Interviewer: The target is the ABC-type transporter Mla subunit MlaD from Actinomadura, possibly just one domain of it.
Target sequence: MSQNDDYRINITGNVSGQVGSGRNVHQTQNVGAARADEVTAALDRLEDLLRRHADRLAEADRATRDVEALRRELQEPDPDPEALRDTTGRLARRVAGVTVLVEAVNGLTALLGLGG
Starting binder, a 63-residue minibinder: SMDESRARLRDELRRQGEDEALRRFDRADPDRRHYAALPYRRGLRRGGDEAAEEAARFLLNYR

Predicted starting complex, target first:
């Protein structure tokens, strides 16, 4: 009847899950959130532009998938720079005939620090 | 390189017996192979134990 497994309580001694207040720390996370907001807005605009100009692109569906891949990678705590460069390069090639899209991709590339 | 990552992913899928994912990888166009390499590379950054399994899940769930 005794608590033979109470030692697991020691393991859960509020190390990981119960101190939620620390997750609202304002230091680098605030800077990252502001930058993430700019990147998210750039990706949203690019998707909207891709939808608006899809009939001018031979590979509009693939360009949209490029943006989705960038968004997914940028949600990681440690985004892969080589993957970002390769994917933005594919996207840039696919939109090269549409000036407003080229400018949007260039803006995104600059935000990501991928300019070469 | 992404090319090297795609080649390693294919070899790992074969080695791990992920036969259906391997078939989908081999039938995929170059874009799908590129997109499968992304979860693979993410998994490698996290220690590598599940990297090929993450890519296999992508390949099996991609329409």
């Amino acid at each position: 009847m005794s608590q033979n497994d109470d030692y697991r309580i020691n393991i859960t001694g509020n190390v990981s899950g119960q101190v939620g207040s620390g997750r609202n720390v304002h230091q680098t996370q605030n800077v990252g959130a502001a930058r993430a907001d700019e990147v998210t807005a750039a990706l949203d605009r690019l998707e909207d532009l891709l939808r608006r100009h899809a009939d001018r692109l031979a590979e509009a569906d693939r360009a949209t998938r490029d943006v989705e891949a960038l968004r997914r990678e940028l949600q990681e705590p440690d985004p892969d720079p080589e993957a970002l460069r390769d994917t933005t390069g594919r996207l840039a090639r696919r939109v090269a005939g549409v000036t407003v899209l080229v400018e949007a991709v260039n803006g995104l590339t600059a935000l990501l620090g991928l300019g070469g | 390189s992404m090319d090297e990552s795609r080649a390693r992913l294919r070899d790992e899928l074969r080695r791990q017996g992920e036969d259906e994912a391997l078939r989908r990888f081999d039938r995929a166009d170059p874009d799908r192979r590129h997109y499968a390499a992304l979860p693979y590379r993410r998994g490698l950054r996290r220690g590598g134990d599940e990297a090929a399994e993450e890519a296999a899940r992508f390949l099996l769930n991609y329409r």
Every structure and every binding outcome discussed here is computed from models, not measured at the bench. The first mutant carries G48P, in a binder loop. How does it do?

Designer: It is predicted to be damaging, so the starting design remains the incumbent. G48 has no steady contact with the target, and with P48 the model no longer settles on a binding pose. The contacts therefore don't explain the loss. One possible reason is that proline is much more rigid than glycine and may disturb the loop's shape.

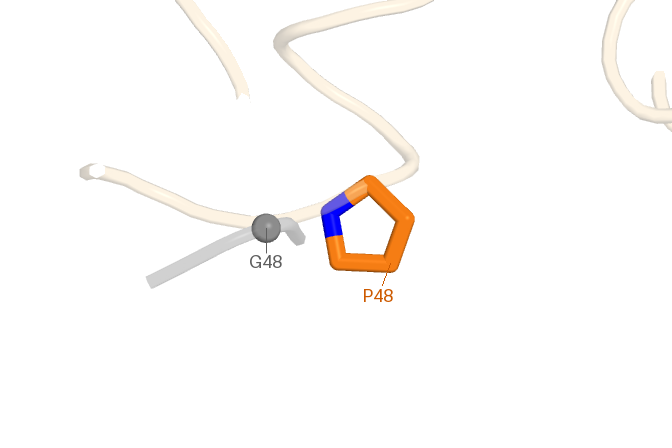
Close-up of G48P, with the old side chain in gray and the new one in orange; no target residue lies close enough to be drawn in blue. These views use one predicted model apiece and draw its polar contacts as dashes; the text follows the consensus of the predictions, so the two can differ.

Interviewer: Next is R45I, on the binder's helix 3. What does that substitution do?

Designer: It is expected to hurt, and the incumbent stays as it was. R45 forms salt bridges with the target's E73, D78 and D80, hydrogen-bonds to the backbone of D78 and packs against D80. I45 gives no pose clear enough to read contacts from. The likely reason is charge: isoleucine is nonpolar and has nothing to offer three acidic residues.

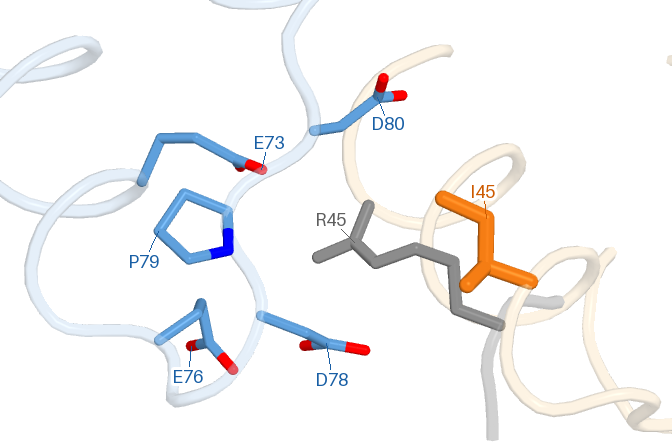
Close-up of R45I beside target residues E73, E76, D78, P79 and D80.

Interviewer: Now the binder's C-terminal loop, with Y62Q. Stronger or weaker?

Designer: Neither, really: the substitution is predicted to be tolerated, with affinity about level. That is no reason to replace the incumbent, so Y62 stays. Y62 hydrogen-bonds to the target's R65 and packs against it. The model places Q62 without confidence, so the contacts can't show what makes up for the tyrosine. Perhaps Y62's contacts with R65 contribute little.

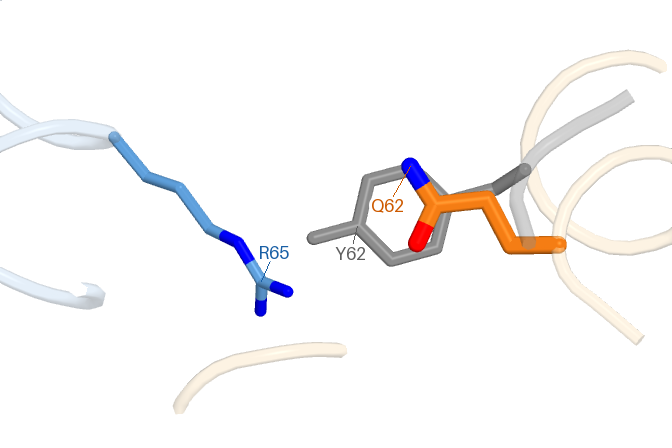
Close-up of Y62Q next to the target's R65.

Interviewer: And Y62S, a much smaller side chain in the same place?

Designer: Predicted affinity hardly moves here either, and the incumbent keeps Y62. Again the tyrosine's hydrogen bond and packing on R65 are the contacts at stake, and again the mutant has no well-defined pose. Two quite different polar side chains both come out level with tyrosine, which fits the idea that Y62 itself adds little.

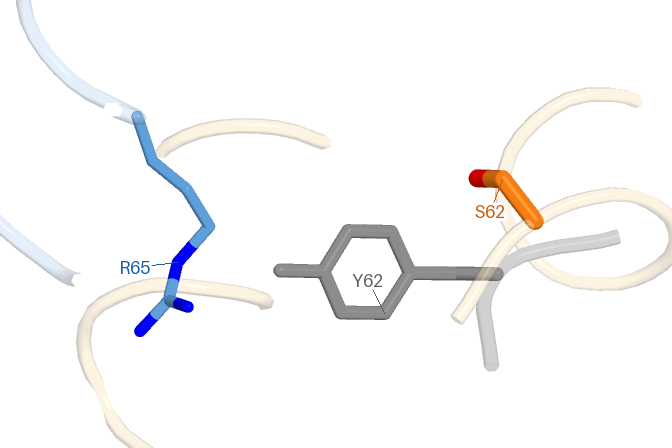
Close-up of Y62S next to the target's R65.

Interviewer: Let's go to the other end of the chain. What about M2R, on the binder's helix 1?

Designer: This mutant is expected to be a weaker binder, so M2 stays. M2 packs on the target's E82, A83 and D86, and its backbone hydrogen-bonds to E82. An arginine might be thought to suit those two acids, yet the model finds no reliable pose for R2. The contacts don't say why; losing a nonpolar side chain beside A83 may be part of it.

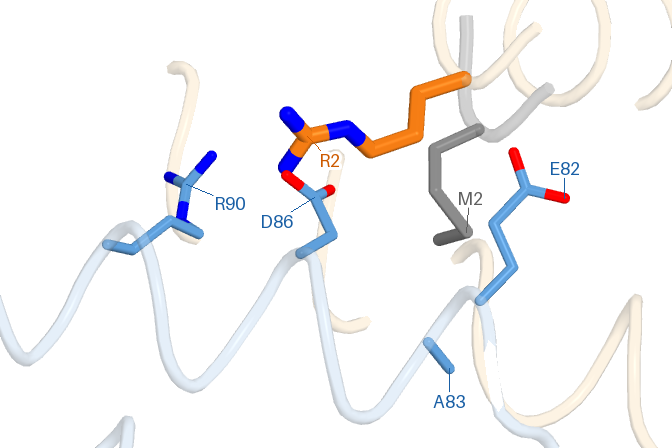
Close-up of M2R, laid onto the earlier design's pose, with target residues E82, A83, D86 and R90.

Interviewer: Back to position 62, this time with Y62W. What is the prediction?

Designer: The substitution is predicted to be advantageous, and this mutant becomes the incumbent. W62 still packs on the target's R65, though the tyrosine's hydrogen bond is gone. Elsewhere the picture is mixed: H34 loses its hydrogen bond to D86, Y35 no longer packs on A69, and two pairs of like charges sit close together, R6 with the target's R90 and D31 with its E59. The gain probably comes from tryptophan's larger aromatic surface against R65.

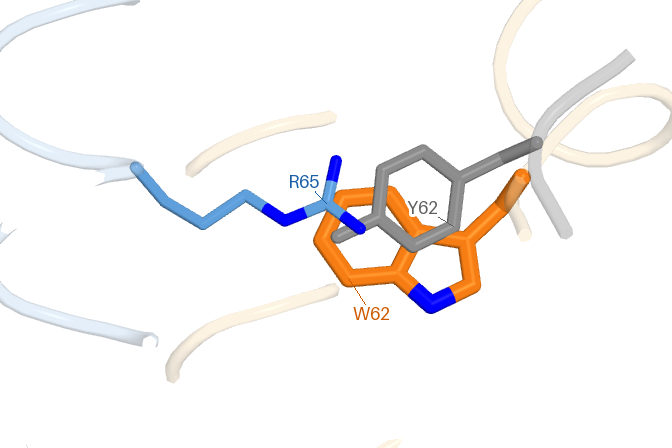
Close-up of Y62W against the target's R65.

Interviewer: With W62 in place, the next mutant adds R41K on helix 3. The positive charge is kept. Is that enough?

Designer: No, predicted affinity decreases sharply, and R41 is retained. R41 makes salt bridges with the target's D80 and E82. With K41 the model can't commit to a pose, so no replacement contacts can be read. Charge alone evidently doesn't satisfy this spot in the model. Arginine's larger charged group may be better at serving two acids at once.

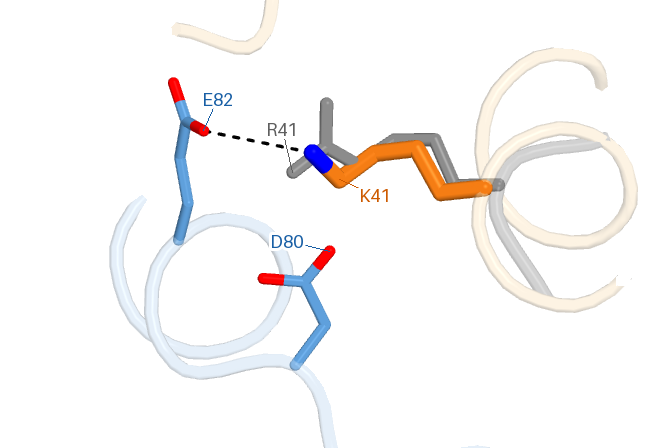
Close-up of R41K beside target residues D80 and E82.

Interviewer: R45 comes up again, now as R45L. How does leucine fare?

Designer: It is predicted to be strongly damaging, and the incumbent is unchanged. In this design R45 bridges to the target's E73 and D80, hydrogen-bonds to the backbone of D78 and packs on D80. L45 leaves the model without a trustworthy pose. As with isoleucine, the likely problem is a nonpolar side chain placed among acids.

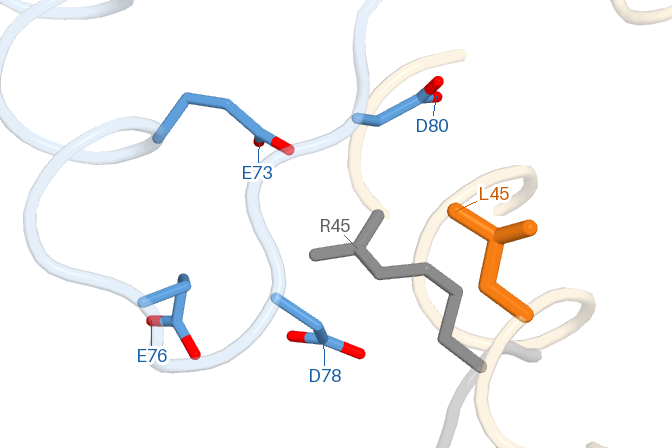
Close-up of R45L beside target residues E73, E76, D78 and D80.

Interviewer: What happens with Y35N, also on helix 3?

Designer: The complex is predicted to be greatly destabilized, so Y35 remains. This tyrosine packs on the target's R65, hydrogen-bonds to D66 and also to the backbone of R62. N35 yields no dependable pose. Asparagine is polar but small and has no ring, so it probably can't replace both the packing and the hydrogen bonds.

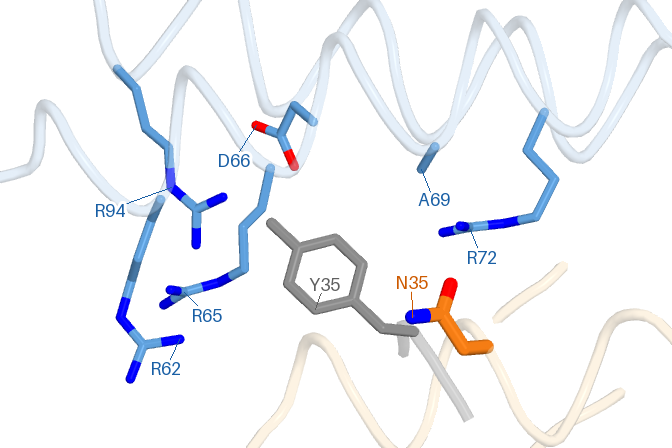
Close-up of Y35N with target residues R62, R65, D66, A69, R72 and R94.

Interviewer: One position earlier on the helix there is H34F. Does it help or hurt?

Designer: It is expected to help, and F34 joins W62 in the incumbent. H34 packs on the target's D86 and R90 and hydrogen-bonds to T87. F34 gives up that hydrogen bond but packs on all three residues. The broader contact of a nonpolar aromatic ring seems to outweigh the lost polar one.

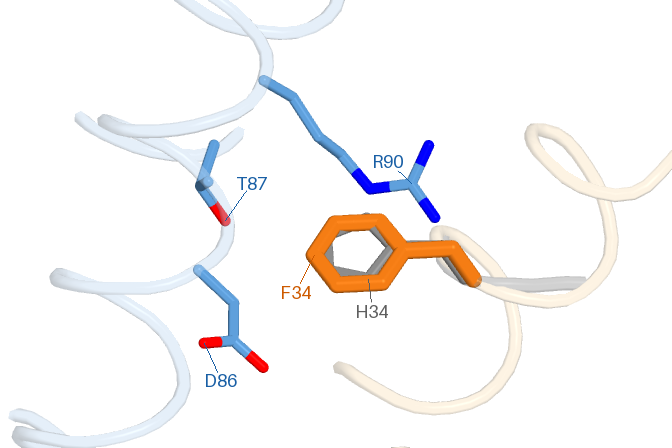
Close-up of H34F with target residues D86, T87 and R90.

Interviewer: Now S1R, at the very start of the binder. What does the model say?

Designer: This mutant is expected to be a much weaker binder, and S1 stays. The contacts don't explain it. S1 makes only marginal contact with the target's E82, whereas R1 packs against it, and the two charges are opposite. On paper that looks like a gain, so the cause must lie in something the contact list doesn't show.

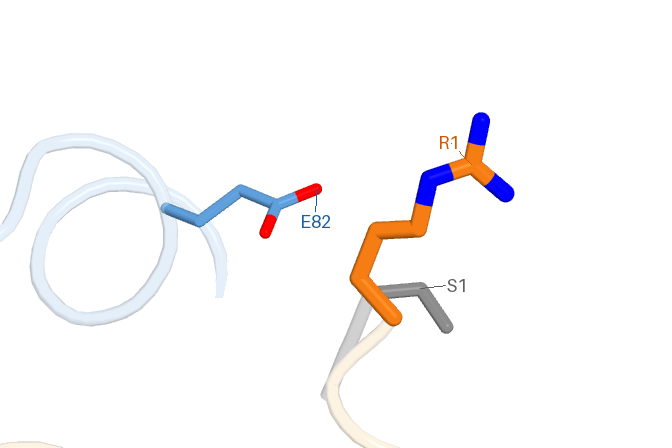
Close-up of S1R near the target's E82.

Interviewer: Position 34 again, with F34Q. Could a polar side chain serve there?

Designer: Apparently not: the substitution is predicted to be severely damaging, and the incumbent keeps F34. The phenylalanine packs on the target's D86, T87 and R90, while Q34 has no pose the model stands behind. Glutamine lacks an aromatic ring, and that is probably what this spot misses.

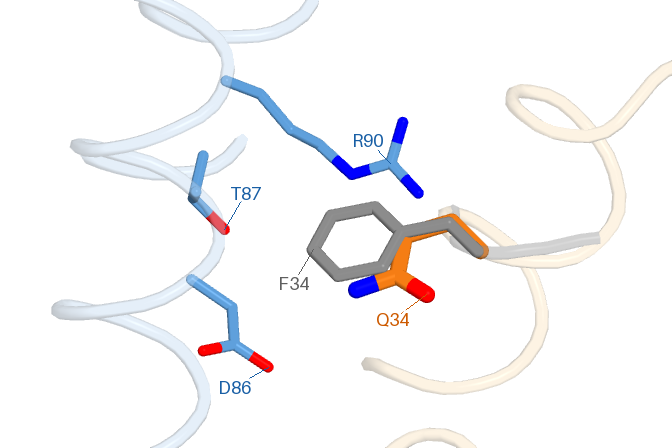
Close-up of F34Q, laid onto the earlier design's pose, with target residues D86, T87 and R90.

Interviewer: Y35F removes only a hydroxyl group. How much does that matter?

Designer: A great deal, by this prediction: affinity decreases steeply and Y35 stays. The tyrosine hydrogen-bonds to the target's D66 and to the backbone of R62, besides packing on R65. Phenylalanine keeps the ring but can't form those side-chain hydrogen bonds, which is the likely reason. The model finds no firm pose for F35. Together with Y35N, this suggests that neither a ring nor a polar group is enough alone.

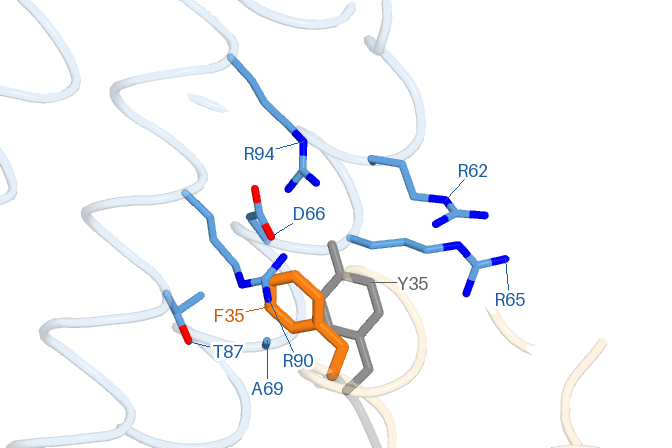
Close-up of Y35F, laid onto the earlier design's pose, with target residues including R62, R65, D66 and A69.

Interviewer: Next, D29N, in a binder loop. The size barely changes, but the charge goes. What follows?

Designer: The mutant is predicted to destabilize the complex badly, and D29 is kept. D29 forms a salt bridge with the target's R62. N29 is neutral and can't, which probably accounts for the loss, although without a confident pose the new contacts can't be checked.

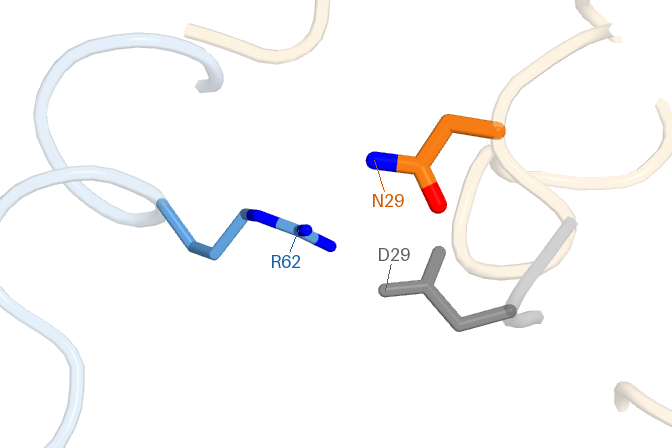
Close-up of D29N, laid onto the earlier design's pose, with the target's R62.

Interviewer: And R42K, another arginine-to-lysine substitution on helix 3?

Designer: It is expected to hurt severely, so R42 stays. R42 packs on the target's R72, E73 and E76 and forms a salt bridge with E73, despite the like charge of R72 nearby. The model doesn't resolve a pose for K42. Lysine keeps the charge, so the loss may reflect arginine's larger, flatter end group, which offers more to pack.

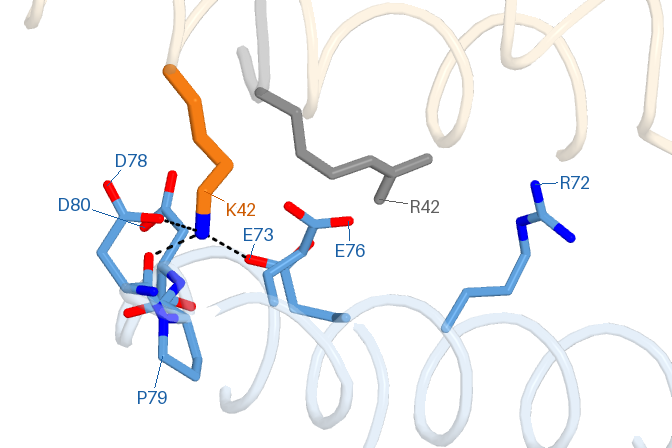
Close-up of R42K with target residues including R72, E73 and E76.

Interviewer: D31N makes the same kind of change as D29N, this time on helix 3. What is the result?

Designer: It is predicted to be highly damaging, and the incumbent holds. D31 packs on the target's R62 and forms salt bridges with R62, R90 and R94, though the acidic E59 is also close. N31 has no negative charge to set against three arginines, the probable cause. Its own pose is too uncertain to interpret.

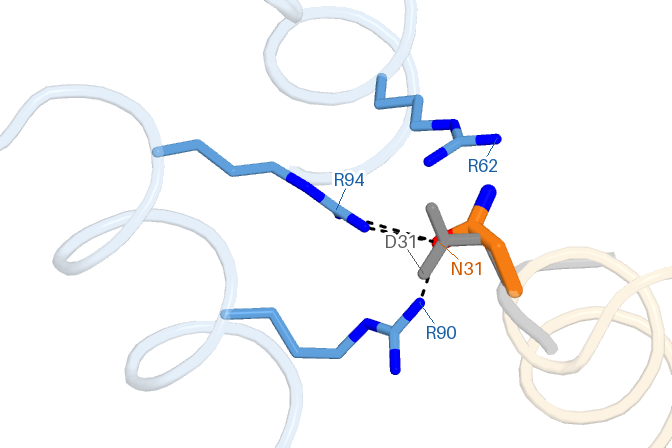
Close-up of D31N with target residues R62, R90 and R94.

Interviewer: What about L38R, in the middle of helix 3?

Designer: This is expected to be a far weaker binder, so L38 remains. The leucine packs on the target's A83, a small nonpolar residue. R38 is longer and charged, a poor match for that neighbor, which likely explains the drop. No convincing pose emerges for the mutant.

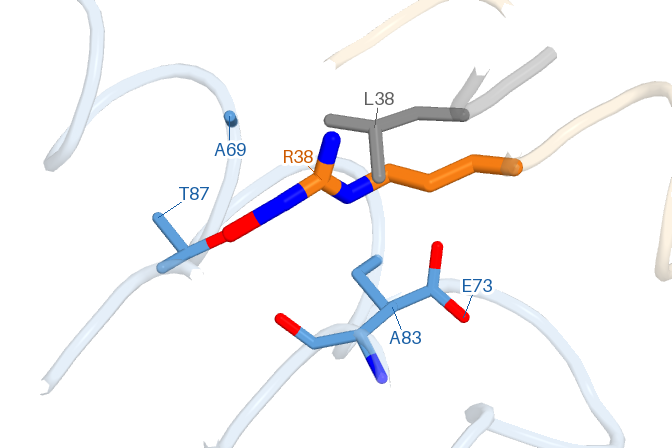
Close-up of L38R with target residues A69, E73, A83 and T87.

Interviewer: And R32V, near the start of helix 3?

Designer: The substitution is predicted to be highly advantageous, and V32 enters the incumbent. R32 sits close to the target's R62, positive against positive. V32 only grazes R62. The gain therefore probably comes from removing a repulsion rather than from any new attraction.

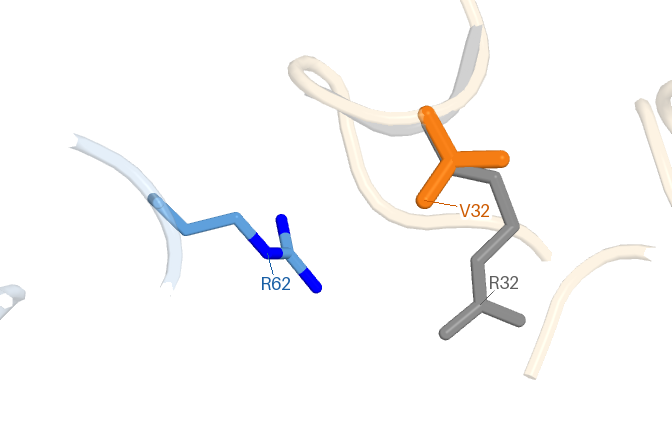
Close-up of R32V near the target's R62.

Interviewer: Which design is the overall best, then?

Designer: It is this last incumbent, with Y62W, H34F and R32V together. It is expected to be a far stronger binder than the starting design, and its modeled interface is confident.
Final design: SMDESRARLRDELRRQGEDEALRRFDRADPDVRFYAALPYRRGLRRGGDEAAEEAARFLLNWR

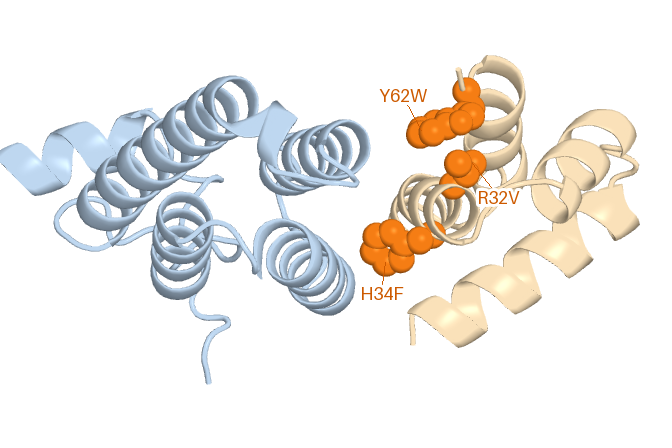
The whole final complex, with the target in pale blue, the binder in pale orange and the side chains that differ from the start as orange spheres.

Interviewer: What does this target want from a binder?

Designer: The predictions favor matching its charges closely. Its acidic stretch, E73, E76, D78, D80 and E82, wants arginines from the binder's helix 3. At 41 and 42 even lysine is predicted to cost a lot, and at 45 both nonpolar replacements hurt. R46 also bridges to E76, but no substitution tests it.

The target's arginines, R62, R90 and R94, want negative charge. D29 and D31 supply it, and neutral asparagine is predicted to fail at both. The reverse also holds: a positive side chain at 32, beside R62, is best avoided. Valine is the only alternative tried there.

Between the charges, the surface wants nonpolar and aromatic contact. Position 34 favors phenylalanine over histidine, and glutamine fares badly. Position 38 favors leucine beside A83 over arginine. Position 35 needs tyrosine's ring and hydroxyl together, since neither phenylalanine nor asparagine will do. Position 62 is more forgiving: tryptophan is predicted to be best, while glutamine and serine merely match tyrosine.

Two cautions remain. Arginine at position 1 or 2 is predicted to hurt despite the acids nearby, and proline at 48 hurts without any contact to explain it. So a nearby opposite charge isn't reason enough to add an arginine, and a residue that doesn't touch the target can still matter.